The starting design is an antibody Fv that sits across a helix and a neighbouring strand of an ester cyclase from Alteromonadaceae.

Target: MNRPTIRLIKLKSLNVDIVNRLINDVINQGNYHIIKDIVDNDYVYQAGEISFVGRDALEDLLRTYKATFPDLHISVIEQISTEDRVVTRGRLTGTQMGSYLDIPASGKQVNVDVAIFSSIRNGKIAKEFEIIDELTMCRQLGVNV

Starting design: VH: EVQLQQSGPELVKPGASVKMSCKASGYTGNYDNSHWVKQKPGQGLEWIGYIRMYNGYTKYNEKFKGKATLTSDKSSSTAYMELSSLTSEDSAVYYCARQNPMKYWGQGTLVTVSA VL: DIVMTQSPATLSVTPGDRVSLSCRASQSVGEFVHWYRQKSHESPRLLIKYASTLLSGIPSRFSGSGSGSDFTLSINSVEPEDVGVYYCQNSFNSTPTFGSGTKLEIK

The predicted pose of the binder on its target:
Amino acid sequence: MNRPTIRLIKLKSLNVDIVNRLINDVINQGNYHIIKDIVDNDYVYQAGEISFVGRDALEDLLRTYKATFPDLHISVIEQISTEDRVVTRGRLTGTQMGSYLDIPASGKQVNVDVAIFSSIRNGKIAKEFEIIDELTMCRQLGVNV
Amino acid sequence: EVQLQQSGPELVKPGASVKMSCKASGYTGNYDNSHWVKQKPGQGLEWIGYIRMYNGYTKYNEKFKGKATLTSDKSSSTAYMELSSLTSEDSAVYYCARQNPMKYWGQGTLVTVSA
Amino acid sequence: DIVMTQSPATLSVTPGDRVSLSCRASQSVGEFVHWYRQKSHESPRLLIKYASTLLSGIPSRFSGSGSGSDFTLSINSVEPEDVGVYYCQNSFNSTPTFGSGTKLEIK
């Protein structure tokens, strides 16, 4: 096995580990202090028409989701990695215990597909693009769409 | 560097309306609430409401429904507040603030209502 | 509506003193409490978010604690530039409410 091939395999593994720390340690377990170790300071997020910049804005988003869905959980279904990207197909579940996009707390459960495209730079997540099955989520929460 | 620039002070008569602005510069993205906060001289902070920049949803403190109207121009990152049917009780400094929690604050707009 | 009760209303101290400012919510708000300082003729400044997370650029002598309904902002050695009015604010249930403030002043 040549040296460049070994370095590429290690880099892909490191990229997957970084993304999985965000999913498991931060999103699923609420360990927000880890964000500074794995997310770039000038992190860029986009999902549909929603966008923001900054590590602090990501923490605020994730804390808001966790307050809305205290049992929020993303299960990883599959991941594809390159030297600078990780694509995650996941399942998002939770019980709505707080207001979500002005939908009052309902106690109803969500179970939807998500896809997260993460760009890695200098060992940290620098950018994410997310697709959430919002139509299914709204239907599960009892919102007419 | 994020900065919120509010419109200048207003001297107005009772019964009139006033519309003030809050423009964000150096701020990229649309996921946050643009909040408005009232402070009468020598008194504490009172939340008026927010407008969610990416979709225009508003939420008001019940005390300010009918008094305050929040609007926005997403393309210029500017939020507006209109106060109607002004009385002396509306004389105050009005702050805008962005993000949740409110990290960025404008310099305040002084509104003075006098006959 | 969640009422945020701050005490004391005024706190007069000597530089170097250790102080604690109290904030109580009328119901549990988890850790969704934030602390601001407002100096005379200035806009409020966010010091601490989510009960205990110190913002970048805020001196380490500031700290926050609490969860549920009882919250504390502490300054372990007060400096003259710390004078001002301190407000707690809840962000639970998407209807923010501020406490009445604690005025910190130097003797």

Numbering is sequential along each chain; antibody residues are marked VH or VL, and the rest are the target's. VH Asn30 and Tyr31 hydrogen-bond to the strand's backbone at Ser51. On the helix, VH Lys103 and VL Lys49 meet the acidic Asp56 and Asp60, while VL Glu31 pairs with Arg63. All structures and binding changes here are computed, not measured.

## VH N33R, Q99R, K103R and VL N93D

With these four swaps, predicted affinity rises. In CDR-H3, VH Gln99 had no steady contact, whereas Arg99 lies against Ala57 and forms a salt bridge with Asp60. VH Arg103 gives up the lysine's bridge to Asp56, and VH Arg33 and VL Asp93 make no lasting contact. The new bridge is a plausible cause, though no swap is tested alone. This variant becomes the incumbent, the design to beat.

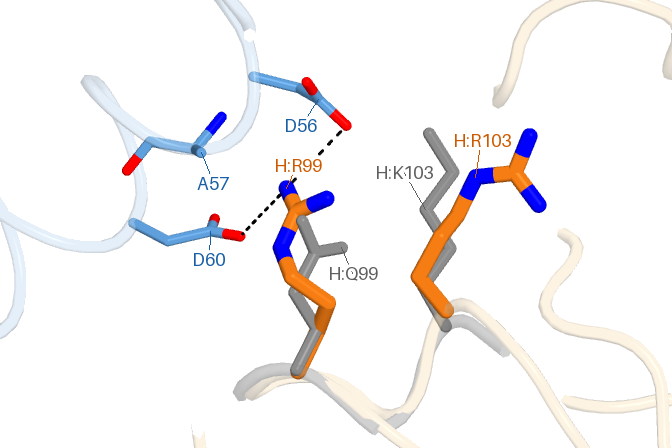
VH Q99R and K103R near Asp56, Ala57 and Asp60, with old side chains gray, new ones orange and target residues blue. The close-ups each come from a single predicted structure, whose polar contacts are dashed; the description keeps to bonds found in a majority of the models.

## VH Y54F

Predicted affinity holds about level. Either ring rests on Ile50 from CDR-H2, so the hydroxyl appears dispensable. The incumbent keeps its tyrosine.

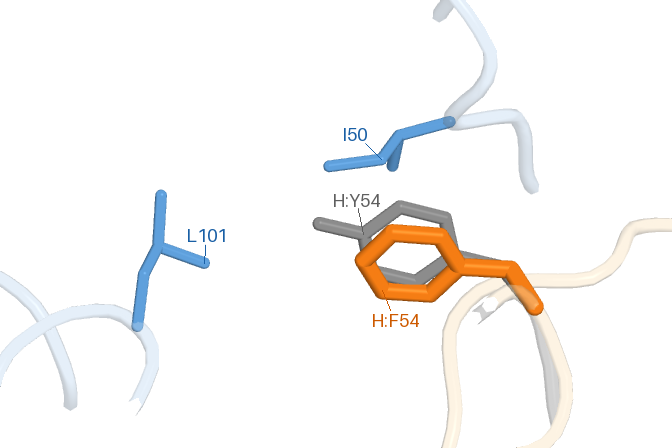
VH Y54F beside the target's Ile50 and Leu101.

## VH R99Y

This swap lowers predicted affinity. Tyrosine still touches Ala57 but cannot form the salt bridge to Asp60, and VL Tyr50 stops packing against that aspartate. A neutral ring seems a poor substitute for positive charge here.

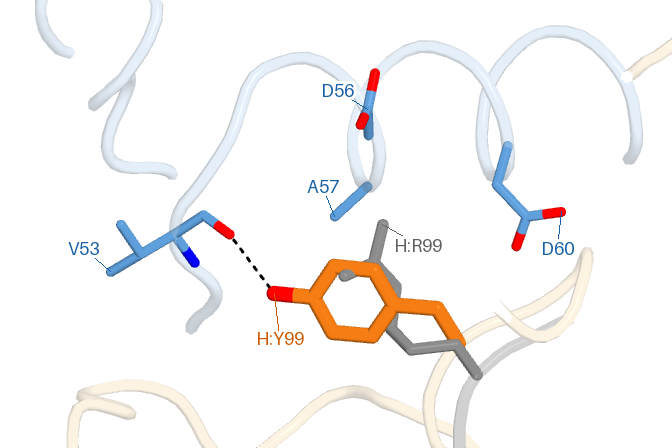
VH R99Y with the target's Val53, Asp56, Ala57 and Asp60.

## VH Y54I, VL E31K and F32I

Predicted affinity falls for this trio. VH Ile54 keeps the Ile50 contact and adds Glu49, but CDR-L1 loses ground. VL Lys31 cannot pair with the like-charged Arg63 as glutamate did, and VL Ile32 only grazes Ala67, where phenylalanine covered both Arg63 and Ala67. Those losses probably contribute, though their effects cannot be separated.

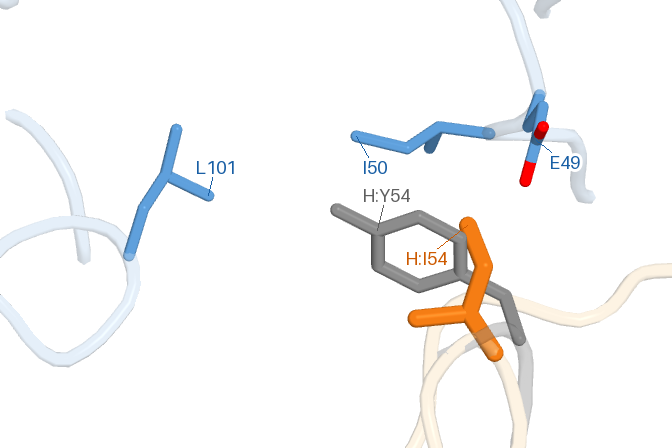
VH Y54I near the target's Glu49, Ile50 and Leu101.

## VH R52W, R99H, N100L and P101L

Together these bring a steep fall in predicted affinity. VH Trp52 trades the arginine's salt bridge to Asp102 for a faint touch on Leu101. VH His99, Leu100 and Leu101 all press against Asp60, without replacing its bridge to VH Arg99. Crowding a carboxylate with largely uncharged groups is probably costly, since it sheds water and gains no charged partner.

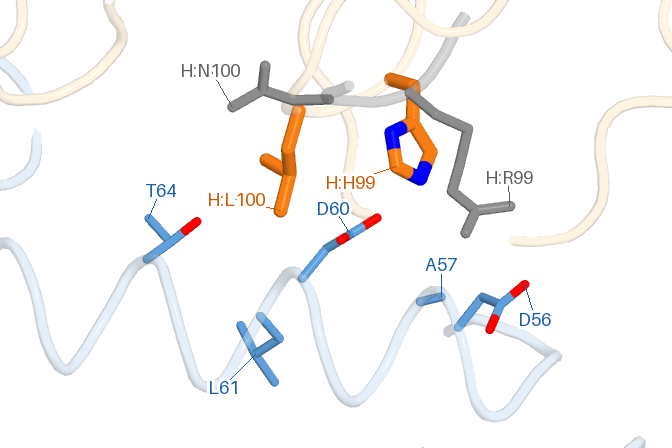
VH R99H and N100L with the target's Asp56, Ala57, Asp60, Leu61 and Thr64.

## VH R99L

Leucine lowers predicted affinity. It merely brushes Asp56 and Ala57, and Asp60 loses its bonds to VH Arg99, VL Lys49 and VL Tyr50. New links from VH Arg103 to Asp56 and VH Tyr57 to Asp102 apparently fail to compensate.

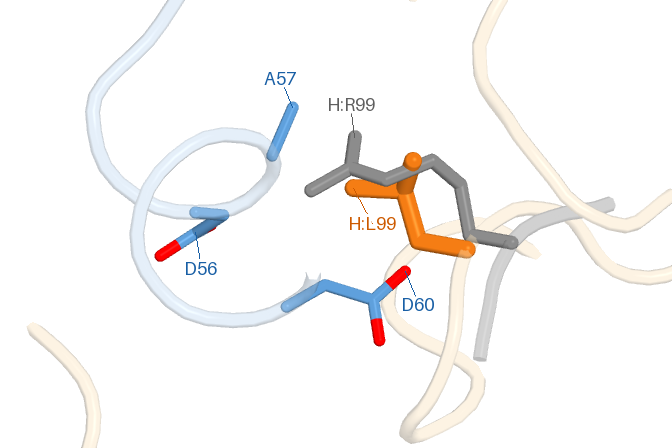
VH R99L beside the target's Asp56, Ala57 and Asp60.

## VH R99N

Here predicted affinity falls sharply. The short, neutral asparagine makes no steady contact, giving up both Ala57 and Asp60, and VH Thr28 leaves Val53. Polarity alone seems insufficient: the single swaps at this position point to a need for arginine's reach and charge.

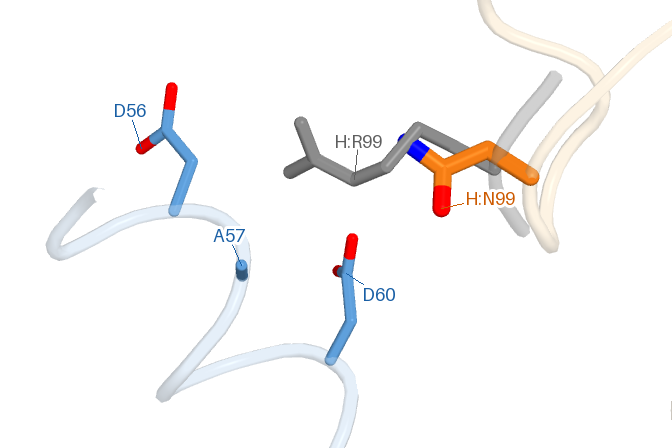
VH R99N beside the target's Asp56, Ala57 and Asp60.

## VH G29N, Y57F, R99T and VL Y50E

This variant suffers a large fall in predicted affinity. It has no reliable modelled pose, so its contacts are unknown. It removes VH Arg99 and puts a negative charge where VL Tyr50 lay against Glu59, Asp60 and Arg63. Repulsion from the two acids is plausible, but any of the swaps could contribute.

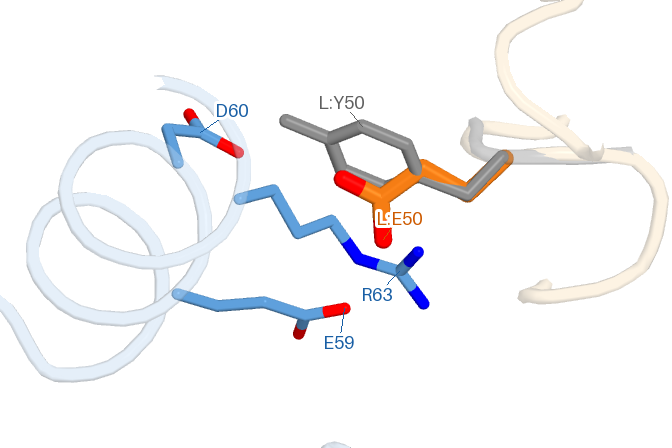
VL Y50E, with the variant laid onto the earlier design's pose, near the target's Glu59, Asp60 and Arg63.

## VL F32Y

Predicted affinity rises with this swap. The ring still lies against Arg63 and Ala67, and now also hydrogen-bonds to the backbone of Arg63. The added hydroxyl likely helps by supplying a polar bond at no cost in packing. VL Tyr32 joins the incumbent.

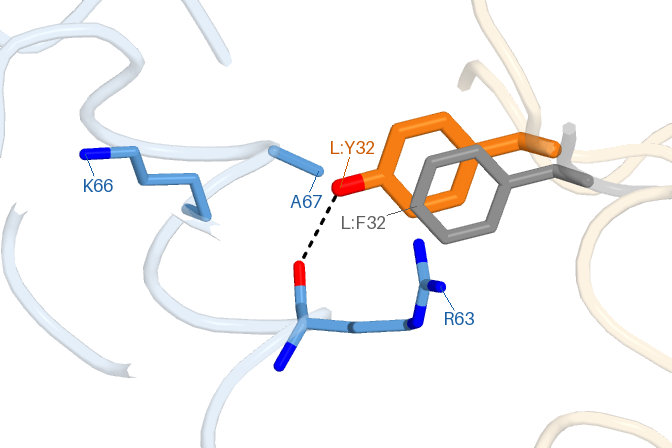
VL F32Y with the target's Arg63, Lys66 and Ala67.

## VH R52L, VL S52D and P96G

These swaps raise predicted affinity. VH Arg52 by now only skims Leu101, while leucine settles against it, a natural hydrophobic pairing. Neither VL position has a steady target contact before or after.

Elsewhere, VH Arg33 takes up a salt bridge with Asp60, VH Tyr31 reaches Asp60 too, and VH Tyr27 replaces Thr28 on Val53. VL Tyr32 loses its backbone bond and its Ala67 contact. No single swap can claim the gain, and all three carry forward.

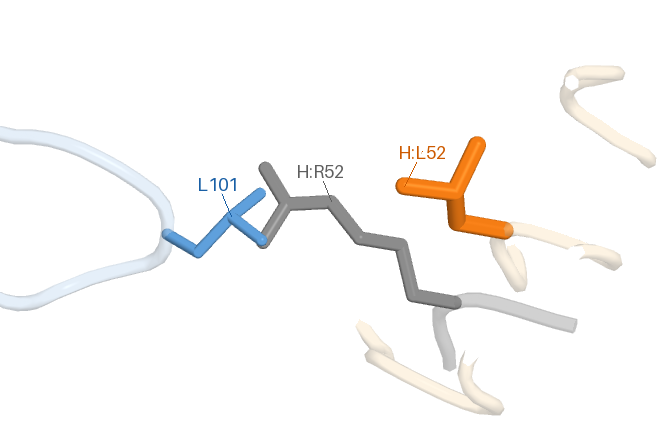
VH R52L beside the target's Leu101.

## VH Y31K

Lysine brings predicted affinity down. It preserves the backbone bond to Ser51 and the packing on Ile50, Phe52 and Leu61, but loses tyrosine's contact with Asp60 and hydrogen bond to Thr64. VH Arg33 also lets go of Asp60 and Thr64. A flexible, charged side chain probably suits this largely hydrophobic patch less well than a ring.

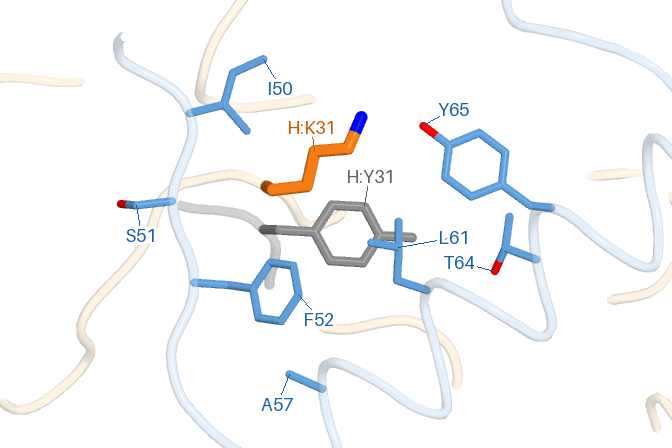
VH Y31K among the target's Ile50, Ser51, Phe52, Ala57, Leu61, Thr64 and Tyr65.

## VH N30Y, Y31R and Y57E

Predicted affinity falls a long way. The pose shifts, and VH Tyr30 and Arg31 touch only Ile50, abandoning the hydrogen bonds to the backbone of Glu49 and Ser51. VH Glu57 puts a like charge beside Asp102, where tyrosine made a hydrogen bond. Both changes look unfavorable, and renewed bonds to Asp60 from VH Arg99, VL Lys49 and VL Tyr50 do not offset the losses.

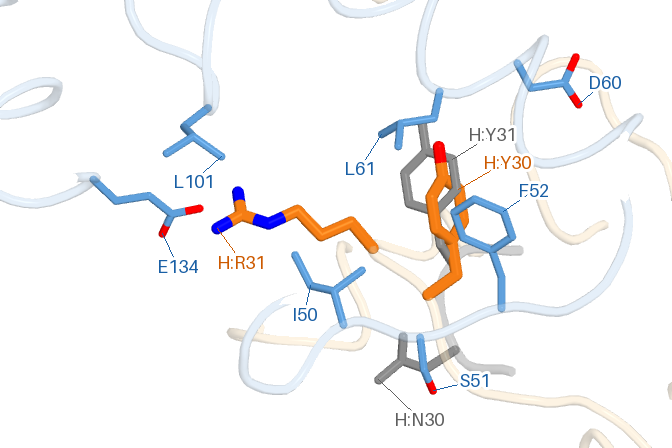
VH Y31R and N30Y with the target's Ile50, Ser51, Phe52, Asp60, Leu61, Leu101 and Glu134.

## VL Y50L

This swap causes a large fall in predicted affinity. The CDR-L2 tyrosine rested on Glu59 and Arg63, and with leucine the complex cannot be placed confidently. A flat ring with a polar tip may suit those long, charged side chains better than a branched hydrocarbon.

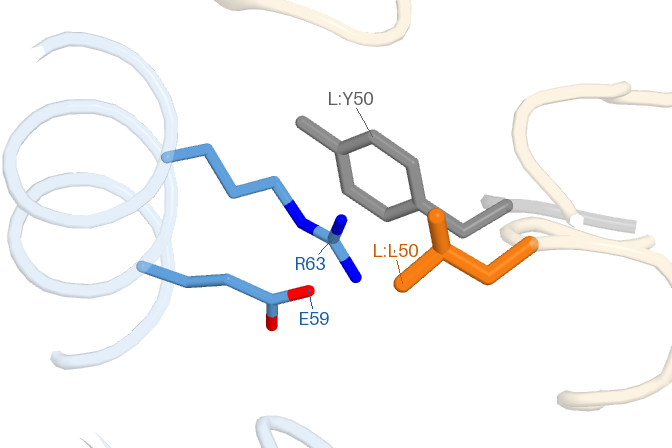
VL Y50L near the target's Glu59 and Arg63.

## VH T28S, R33K, N100D and VL Y50F

Predicted affinity falls heavily, and no dependable pose emerges. The swaps replace VH Arg33, which held Asp60 and Thr64, put an acid at VH position 100 near Asp60, and strip the hydroxyl from VL Tyr50. Even conservative-looking changes can be costly in combination, though the culprit here is unknown.

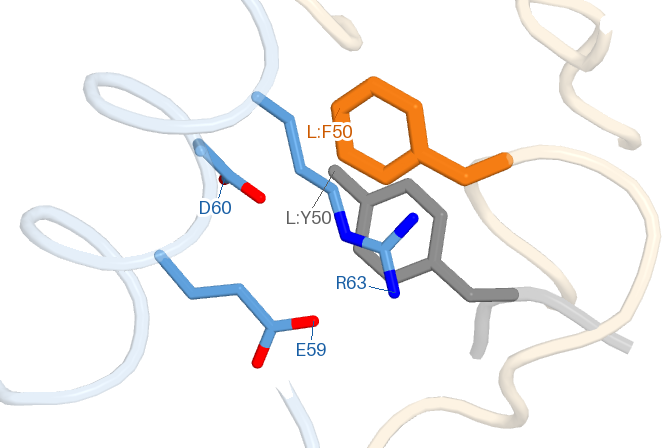
VL Y50F near the target's Glu59, Asp60 and Arg63.

## VH Y31T

With threonine, predicted affinity falls steeply. Of tyrosine's contacts, only Ile50 remains, and even the backbone bond to Ser51 goes. VH Arg33 again releases Asp60 and Thr64, although VH Arg99 picks up Asp60. Threonine is probably too short to span strand and helix, which lysine could still partly do.

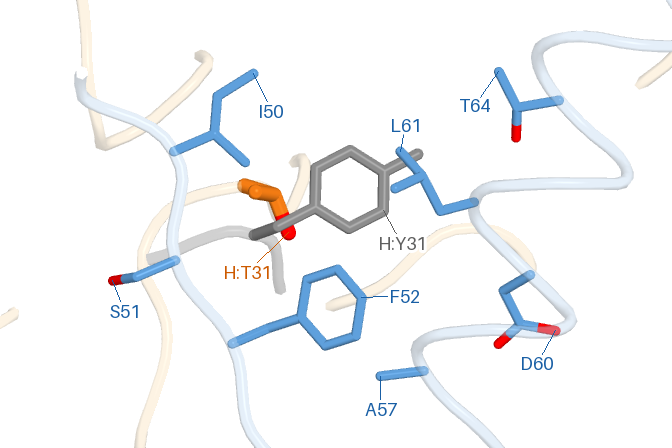
VH Y31T among the target's Ile50, Ser51, Phe52, Ala57, Asp60, Leu61 and Thr64.

## What this target wants

The best design carries VH N33R, R52L, Q99R and K103R with VL F32Y, S52D, N93D and P96G. Its predicted affinity is far above the start's, and its interface is modelled with confidence.

Best design: VH: EVQLQQSGPELVKPGASVKMSCKASGYTGNYDRSHWVKQKPGQGLEWIGYILMYNGYTKYNEKFKGKATLTSDKSSSTAYMELSSLTSEDSAVYYCARRNPMRYWGQGTLVTVSA VL: DIVMTQSPATLSVTPGDRVSLSCRASQSVGEYVHWYRQKSHESPRLLIKYADTLLSGIPSRFSGSGSGSDFTLSINSVEPEDVGVYYCQNSFDSTGTFGSGTKLEIK

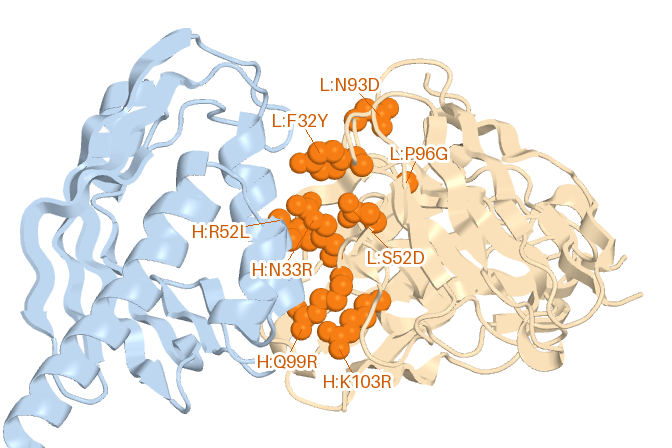
The whole final complex, with the target pale blue, the binder pale orange and side chains that differ from the start as orange spheres.

The predictions favor positive charge facing the acidic helix. In the best design, VH Arg33 pairs with Asp60, VH Arg99 now with Asp56, and VL Lys49 with Glu59. Along the strand, they favor keeping VH Asn30 for its bonds to the target's backbone and VH Tyr31 to reach across Ile50, Phe52 and Leu61 to Thr64.

Around Arg63, the preferred set is VL Tyr32, Tyr50 and Glu31. At the target's loop, VH Leu52 meets Leu101, while VH Tyr57 and Lys59 engage Asp102. VH position 54 accepts either tyrosine or phenylalanine.

The predictions argue against neutral residues at VH 99, against replacing the tyrosines at VH 31 or VL 50 and, less firmly because those swaps came in groups, against placing like charges beside Asp60, Arg63 or Asp102.